The starting design is a 93-residue minibinder that lays its first and fourth helices against a mostly helical face of its target, a RelE/ParE family toxin from a type II toxin-antitoxin system of Burkholderia cepacia. All structures and binding effects here come from computational prediction, not laboratory measurement.

Target sequence: MQTVAYEIRFFSEQVEAGVFALPKTLTARFFALADRMEQYGPNLGKPHTRPTGDGLYEMRLKGREGSARVFYCAVVKRRIVMLHSFV

Starting design: LNVPELYANVVIVHLQDVIEESDDEDVKRRLRGIIAALRELLAGGASAETLRAVAQQGIDIVRANDPAGYARWQRIDKLFNKAMRRRAEIAAQ

Backbone model:
Amino acid sequence: MQTVAYEIRFFSEQVEAGVFALPKTLTARFFALADRMEQYGPNLGKPHTRPTGDGLYEMRLKGREGSARVFYCAVVKRRIVMLHSFV
Amino acid sequence: LNVPELYANVVIVHLQDVIEESDDEDVKRRLRGIIAALRELLAGGASAETLRAVAQQGIDIVRANDPAGYARWQRIDKLFNKAMRRRAEIAAQ
């Protein structure tokens, strides 16, 4: 199996704080999807992610408290940057 | 940020994913029991120690029965701990 390593980053401390301020089951889902993204890249496919064009992607977090979305982009050097989260 | 409660939820999500991918009915039944117990403990405000102990029972079942699921858990656990260290550093000033 080829070793593929992407790196998850947050654009700012504010974006990071937003993800951790989500309801706990949604933040928990973020960790599961972040692992998959580090292994397989930014596009995990429906229902978890979708490309929105121009290197931008949308992650959907679902859990007991409802849902949230996280916008992110893929940049050079196998980096995935979280840009904004909202409920 | 209640780290023990978040951790318990990270474990629950992982166990749900293992269940979804498993064709072993005994493993699925046992993991569903762990998830139910964790949810009851969270609702009741159980101690961090109790949450960790029950979460570990679930992870032990995965370790014994789903090597791929356990490998994924080890990566998620590493990501979680890295994130918690970073959160603690930011909170320190």
């Amino acid at each position: 199996m080829q070793t593929v390593a992407y790196e998850i980053r947050f654009f700012s401390e504010q974006v990071e704080a937003g993800v951790f301020a989500l309801p706990k089951t949604l933040t928990a889902r973020f960790f599961a999807l972040a692992d998959r993204m580090e292994q397989y890249g930014p596009n995990l496919g429906k229902p978890h992610t979708r490309p929105t064009g121009d290197g931008l992607y949308e992650m959907r977090l679902k859990g007991r408290e409802g849902s949230a979305r996280v916008f992110y982009c893929a940049v050079v050097k196998r980096r995935i940057v979280m840009l904004h989260s909202f409920v | 940020l209640n780290v023990p409660e978040l951790y318990a939820n990270v474990v629950i999500v992982h166990l749900q994913d293992v269940i979804e991918e498993s064709d072993d009915e005994d493993v699925k039944r046992r993991l569903r029991g762990i998830i139910a117990a964790l949810r009851e403990l969270l609702a009741g405000g159980a101690s961090a120690e109790t949450l960790r102990a029950v979460a570990q029972q679930g992870i032990d079942i995965v370790r014994a029965n789903d090597p791929a699921g356990y490998a994924r858990w080890q990566r998620i656990d590493k990501l979680f701990n890295k994130a918690m260290r970073r959160r603690a550093e930011i909170a320190a000033q």

On the binder's first helix, Leu6, Val10 and Val13 cover the target's surface from Phe20 to Phe31, while Asp17 pairs with target Arg29 and Arg36. On the fourth, Phe80, Ala83 and Met84 meet those same phenylalanines, flanked by salt bridges from Arg75 to target Asp35 and from Arg86 to target Glu16. Each new design is made from, and compared with, the best so far, called the incumbent.

Q: Binder Ile90, late in the fourth helix, rests against target Glu13. Is binding preserved, improved or reduced following I90M?

A: Improved, in the prediction, and this design becomes the incumbent. Met90 touches the same glutamate, so the contacts do not explain the gain.

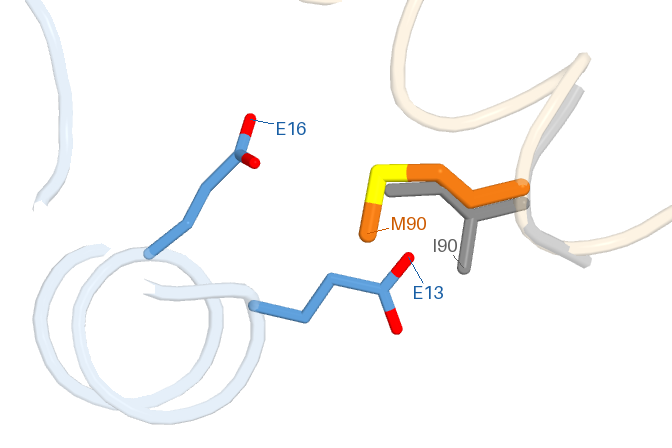
I90M beside target Glu13 and Glu16, with the old side chain gray, the new one orange and target residues blue. Dashes in these pictures mark polar contacts in a single prediction; the text counts only contacts that most of the models share.

Q: Binder Asp17 forms a salt bridge with target Arg29, and binder Leu79 lies against target Ala34, Asp35 and Glu38. What does D17W/L79Y do to affinity?

A: It sharply lowers predicted affinity, and the incumbent stays. The binder cannot be placed reliably. Losing a charge pair or adding bulky rings could each be responsible.

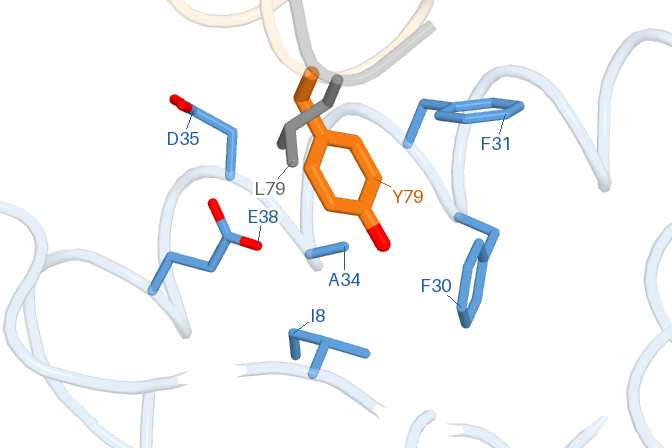
L79Y among target residues including Phe31, Ala34, Asp35 and Glu38.

Q: In the binder's first helix, Leu6 contacts target Phe20, Lys24 and Thr27, while Glu21 grazes target Arg36. What's the verdict on L6Q/E21T?

A: Unfavourable, with far weaker predicted binding and no dependable docking. Polar glutamine may suit the leucine's greasy seat poorly, though neither mutation is tested alone.

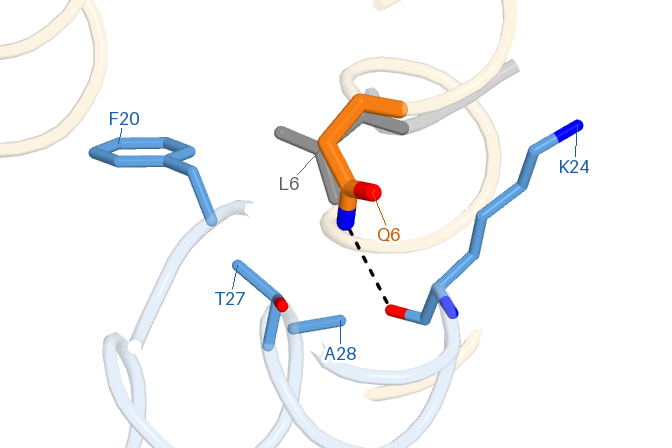
L6Q with target Phe20, Lys24, Thr27 and Ala28.

Q: Arg87, on the binder's fourth helix, leans on target Phe20. Is binding enhanced by the R87Q variant?

A: Yes, predicted binding is enhanced, and R87Q is carried forward. Gln87 still meets the ring, suggesting that this contact needs neither arginine's length nor its charge.

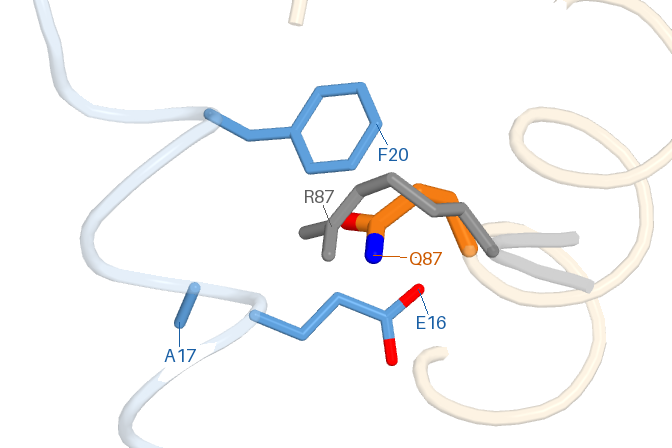
R87Q near target Glu16, Ala17 and Phe20.

Q: Binder Leu79 touches target Ala34, Asp35 and Glu38, and its neighbour Phe80 meets target Phe31. Would swapping the incumbent for L79E/F80H improve our hit?

A: No, it is a large predicted setback, leaving the binding arrangement uncertain. Glutamate may be repelled by the target's acids, and histidine may replace a hydrophobic ring poorly.

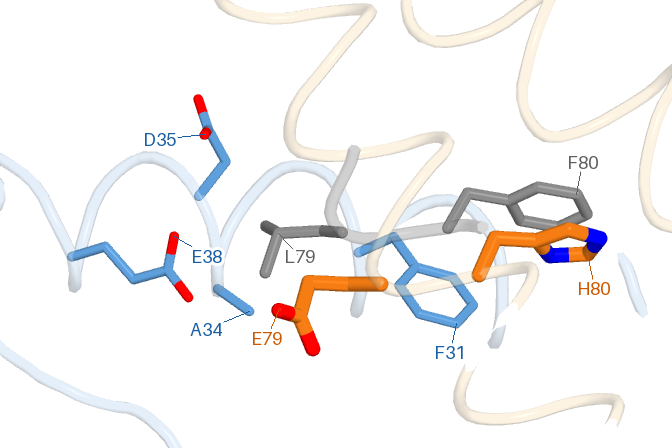
L79E/F80H with target Phe31, Ala34, Asp35 and Glu38.

Q: Binder Val10 sits on target Ala28 and Phe31, and binder Leu79 on target Ala34, Asp35 and Glu38. How does V10I/L79N change binding?

A: It leaves predicted binding about as is, so the incumbent stays. Ile10 keeps the valine's partners. Asn79 trades packing for a hydrogen bond to target Glu38, and binder Ala83 loses touch with target Phe20. Gains and losses may cancel.

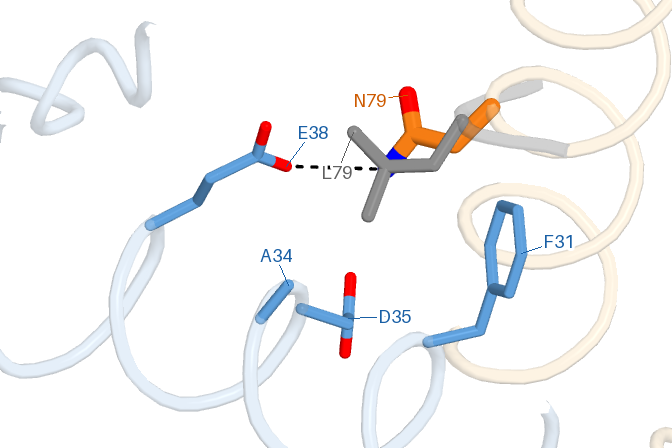
L79N beside target Phe31, Ala34, Asp35 and Glu38.

Q: Neither Ile34 in the binder's second helix nor Asp77 in its fourth touches the target consistently. Does I34K/D77E preserve, improve or reduce binding?

A: It improves modelled binding, and both mutations are kept. Neither new residue makes lasting contact, so the interface offers no explanation. Glutamate favours helices more than aspartate does, which might steady the binder.

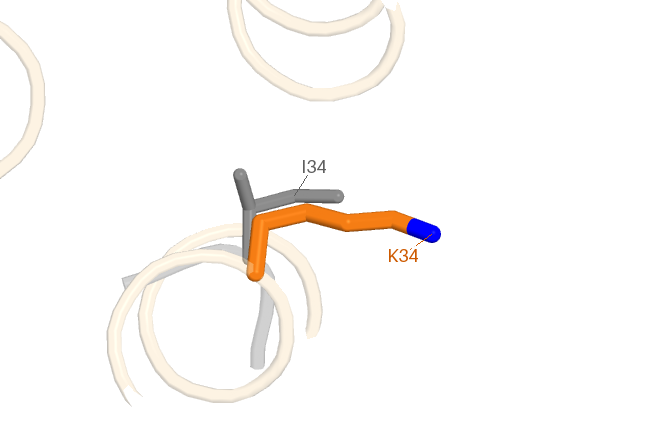
I34K, with no target residue close enough to draw.

Q: Binder Arg75 lies along target Asp35 and Gln39, forming a salt bridge with the aspartate. What does R75H do to affinity?

A: It greatly lowers computed affinity. His75 touches target Val4 and hydrogen-bonds to target Asp35 and Glu38, but the salt bridge is gone, and binder Leu79 parts from Glu38. A shorter, mostly neutral side chain seems a poor match for this acidic patch.

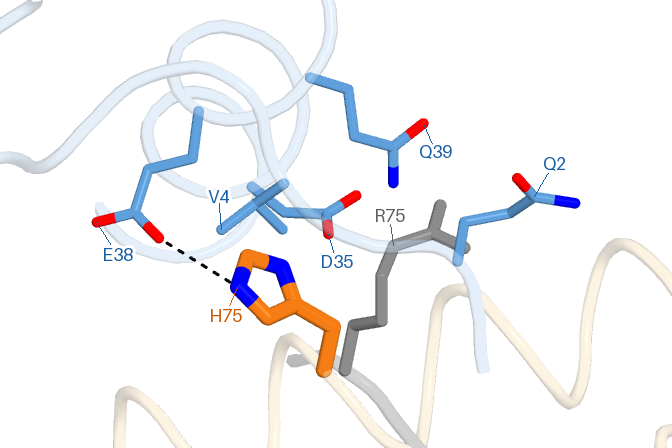
R75H among target residues including Val4, Asp35, Glu38 and Gln39.

Q: Binder Asn9 touches target Lys24, and binder Ala83 touches target Phe20 and Phe31. What's the verdict on N9D/A83W?

A: Favourable: predicted binding improves, making this the incumbent. Asp9 adds a salt bridge to Lys24, while Trp83 reaches target Ile8, Phe10, Phe20, Phe30, Phe31 and Ala34. Binder Leu6 exchanges target Phe20 for Ala28. The indole appears to fill a hydrophobic pocket that alanine leaves largely empty, although either mutation could supply the gain.

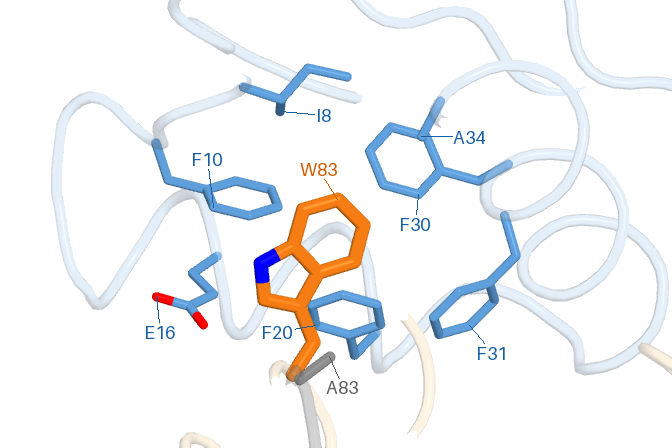
A83W among target residues including Ile8, Phe10, Phe20, Phe30 and Phe31.

Q: Glu5, early in the binder's first helix, also rests on target Lys24. Is binding enhanced by E5D?

A: No, it is essentially unaltered in the prediction, and Glu5 stays. Aspartate keeps the charge and the contact, so length seems to matter little here.

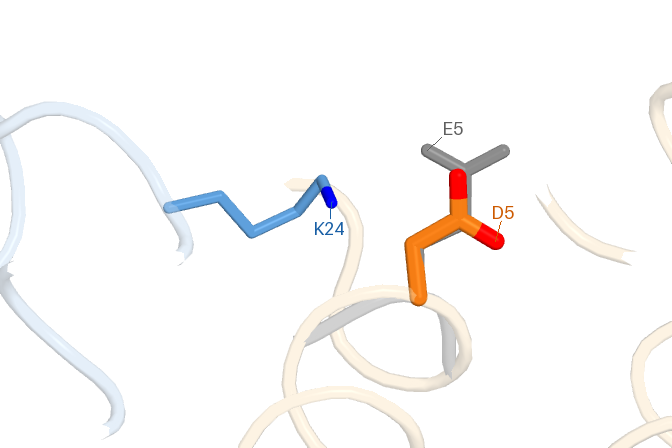
E5D next to target Lys24.

Q: Ile76, in the binder's fourth helix, contacts target Asp35. Would the I76M variant be an improvement on the incumbent?

A: No, it is a predicted setback. Met76 touches target Ala32 as well as Asp35, so the contacts alone do not explain the loss. Flexible methionine may cost more to hold in place.

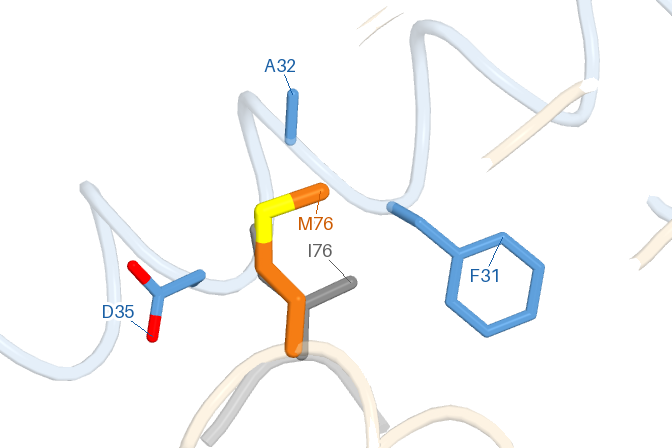
I76M with target Phe31, Ala32 and Asp35.

Q: Binder Leu79 still covers target Ala34, Asp35 and Glu38, with binder Phe80 on target Phe31. Briefly, how does L79H/F80Y change binding?

A: It erodes predicted binding. Tyr80 holds on to Phe31, and His79 hydrogen-bonds to Glu38 but leaves Ala34 and Asp35. Binder Asp9 also loses its salt bridge to target Lys24. The added polarity may not repay these losses.

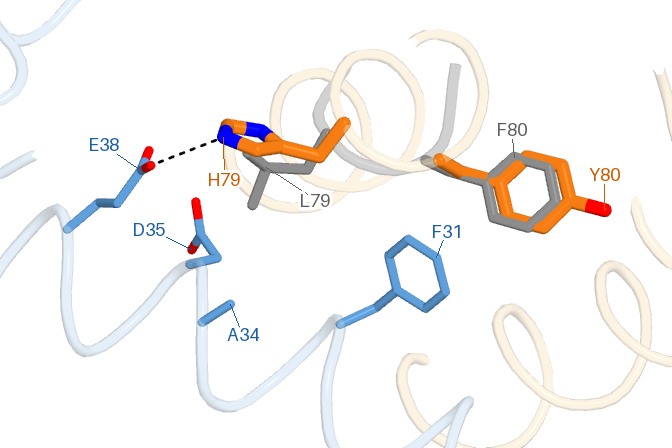
L79H/F80Y beside target Phe31, Ala34, Asp35 and Glu38.

Q: Binder Arg75 pairs with target Asp35 and lies against target Gln39. Is binding preserved, improved or reduced following R75M?

A: Reduced, and severely, according to the prediction. No trustworthy complex emerges. Methionine is long but uncharged, so together with the histidine result, this points to a need for positive charge with reach.

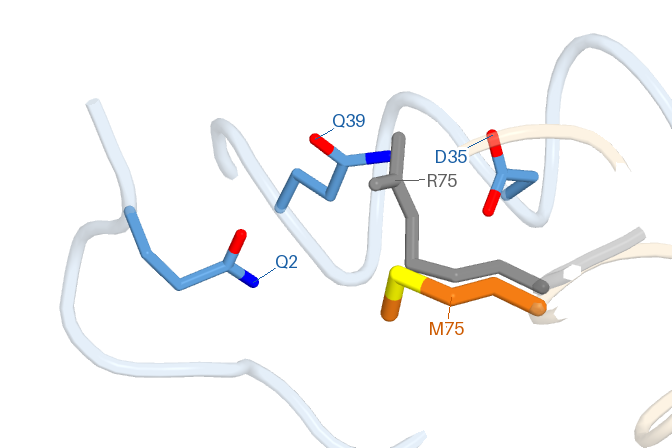
R75M near target Gln2, Asp35 and Gln39.

Q: Binder Leu6 now sits against target Lys24, Thr27 and Ala28, and binder Ile76 against target Asp35. What does L6A/I76G do to affinity?

A: It steeply lowers expected affinity, and the binder finds no convincing position. Both mutations remove hydrophobic bulk, and glycine may also loosen the fourth helix.

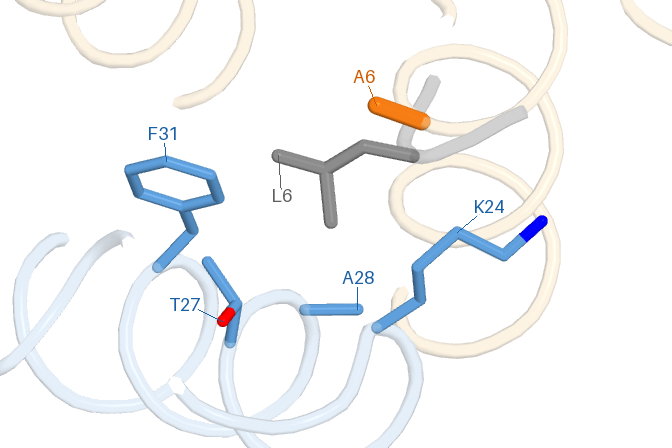
L6A with target Lys24, Thr27, Ala28 and Phe31.

Q: Binder Met90 rests on target Glu13. What's the verdict on M90R?

A: Neutral. Predicted binding is about unchanged, and Met90 stays. Arg90 forms salt bridges with target Glu13 and Glu16, while the bridge from binder Asp9 to target Lys24 disappears. That loss, or the cost of stripping water from charges, may offset the new pairs.

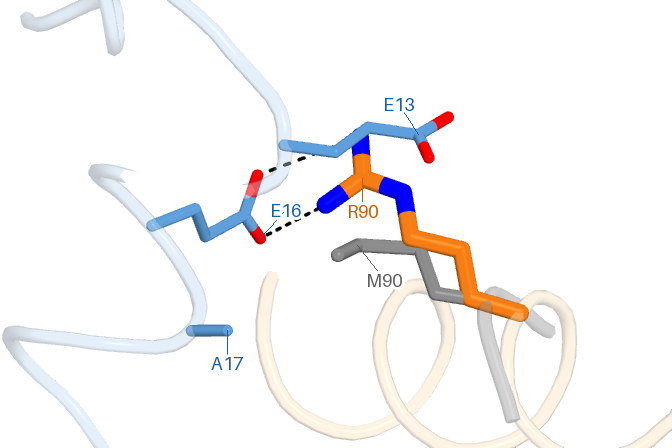
M90R beside target Glu13, Glu16 and Ala17.

Q: Binder Leu6 meets target Lys24, Thr27 and Ala28, while binder Ile76 meets target Asp35. Is binding enhanced by L6Y/I76A?

A: No, modelled binding is greatly diminished, with no reliable structure to inspect. Tyrosine may crowd the leucine's site, alanine may leave a gap, or both.

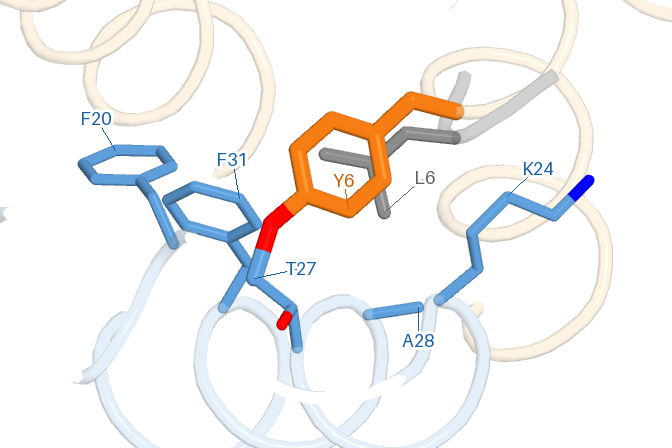
L6Y among target residues including Phe20, Lys24, Thr27 and Ala28.

Q: Binder Asp9 pairs with target Lys24, and Arg72 on the binder's fourth helix just brushes target Asp35. Would swapping the incumbent for D9Q/R72W improve our hit?

A: No, the prediction is a major setback, and the binder's placement is unresolved. Neutral asparagine serves at position 9 in earlier incumbents, so losing that charge is probably not the whole story. The bulky tryptophan may contribute.

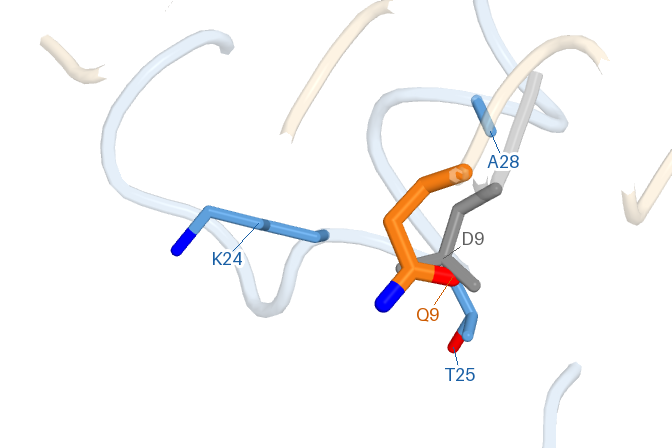
D9Q near target Lys24, Thr25 and Ala28.

Q: Binder Asp17 bridges target Arg29 and Arg36, and the binder's terminal Gln93 skims target Glu13. In short, how does D17Y/Q93H change binding?

A: It weakens predicted binding. Tyr17 lies on target Ala32 and Arg36 without the salt bridges, and His93 has no persistent partner. Binder Arg72 comes near the like-charged target Arg36, binder Leu6 leaves target Ala28, and binder Asp9 loses its salt bridge. Poorer charge matching is a plausible cause.

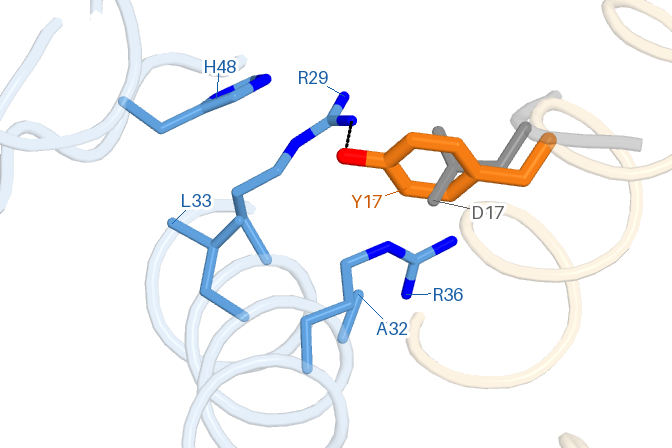
D17Y among target residues including Arg29, Ala32 and Arg36.

The best design overall carries N9D/I34K/D77E/A83W/R87Q/I90M. It is predicted to bind far better than the start, with a confidently modelled interface.

Final design: LNVPELYADVVIVHLQDVIEESDDEDVKRRLRGKIAALRELLAGGASAETLRAVAQQGIDIVRANDPAGYARWQRIEKLFNKWMRRQAEMAAQ

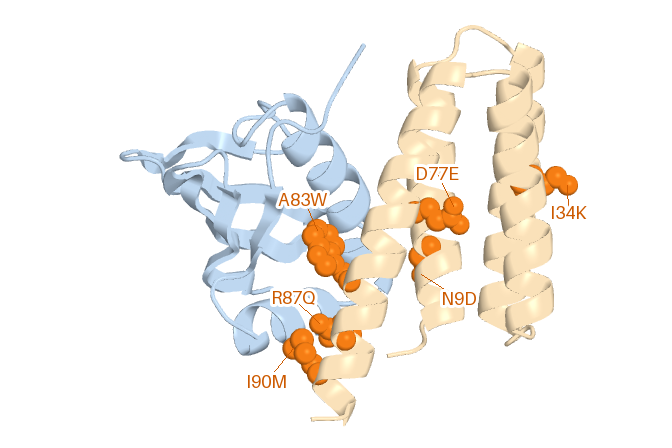
The final complex, with the target pale blue, the binder pale orange and side chains that differ from the start as orange spheres.

The predictions favour a hydrophobic centre bordered by matching charges. At the centre, binder Trp83 occupies the target's phenylalanine-rich pocket, supported by Phe80 and Val10 on target Phe31, Met84 on target Phe20, and the branched aliphatic side chains of binder Leu6 and Ile76. Around it, the binder does best with arginine at 75 for target Asp35, and acids at 9 and 17 for target Lys24, Arg29 and Arg36. Binder Gln87, which hydrogen-bonds to target Glu16 in the final model, and Met90 each bring a predicted gain.

The clearest thing to avoid is replacing binder Arg75 with a neutral residue, and methionine at 76 is also disfavoured. With less certainty, because the mutations come in pairs, the predictions argue against aromatic rings at binder positions 17 and 79, an acid at 79, more polar rings at 80, and tiny, polar or aromatic replacements for Leu6. An extra contact or salt bridge does not by itself promise better predicted binding.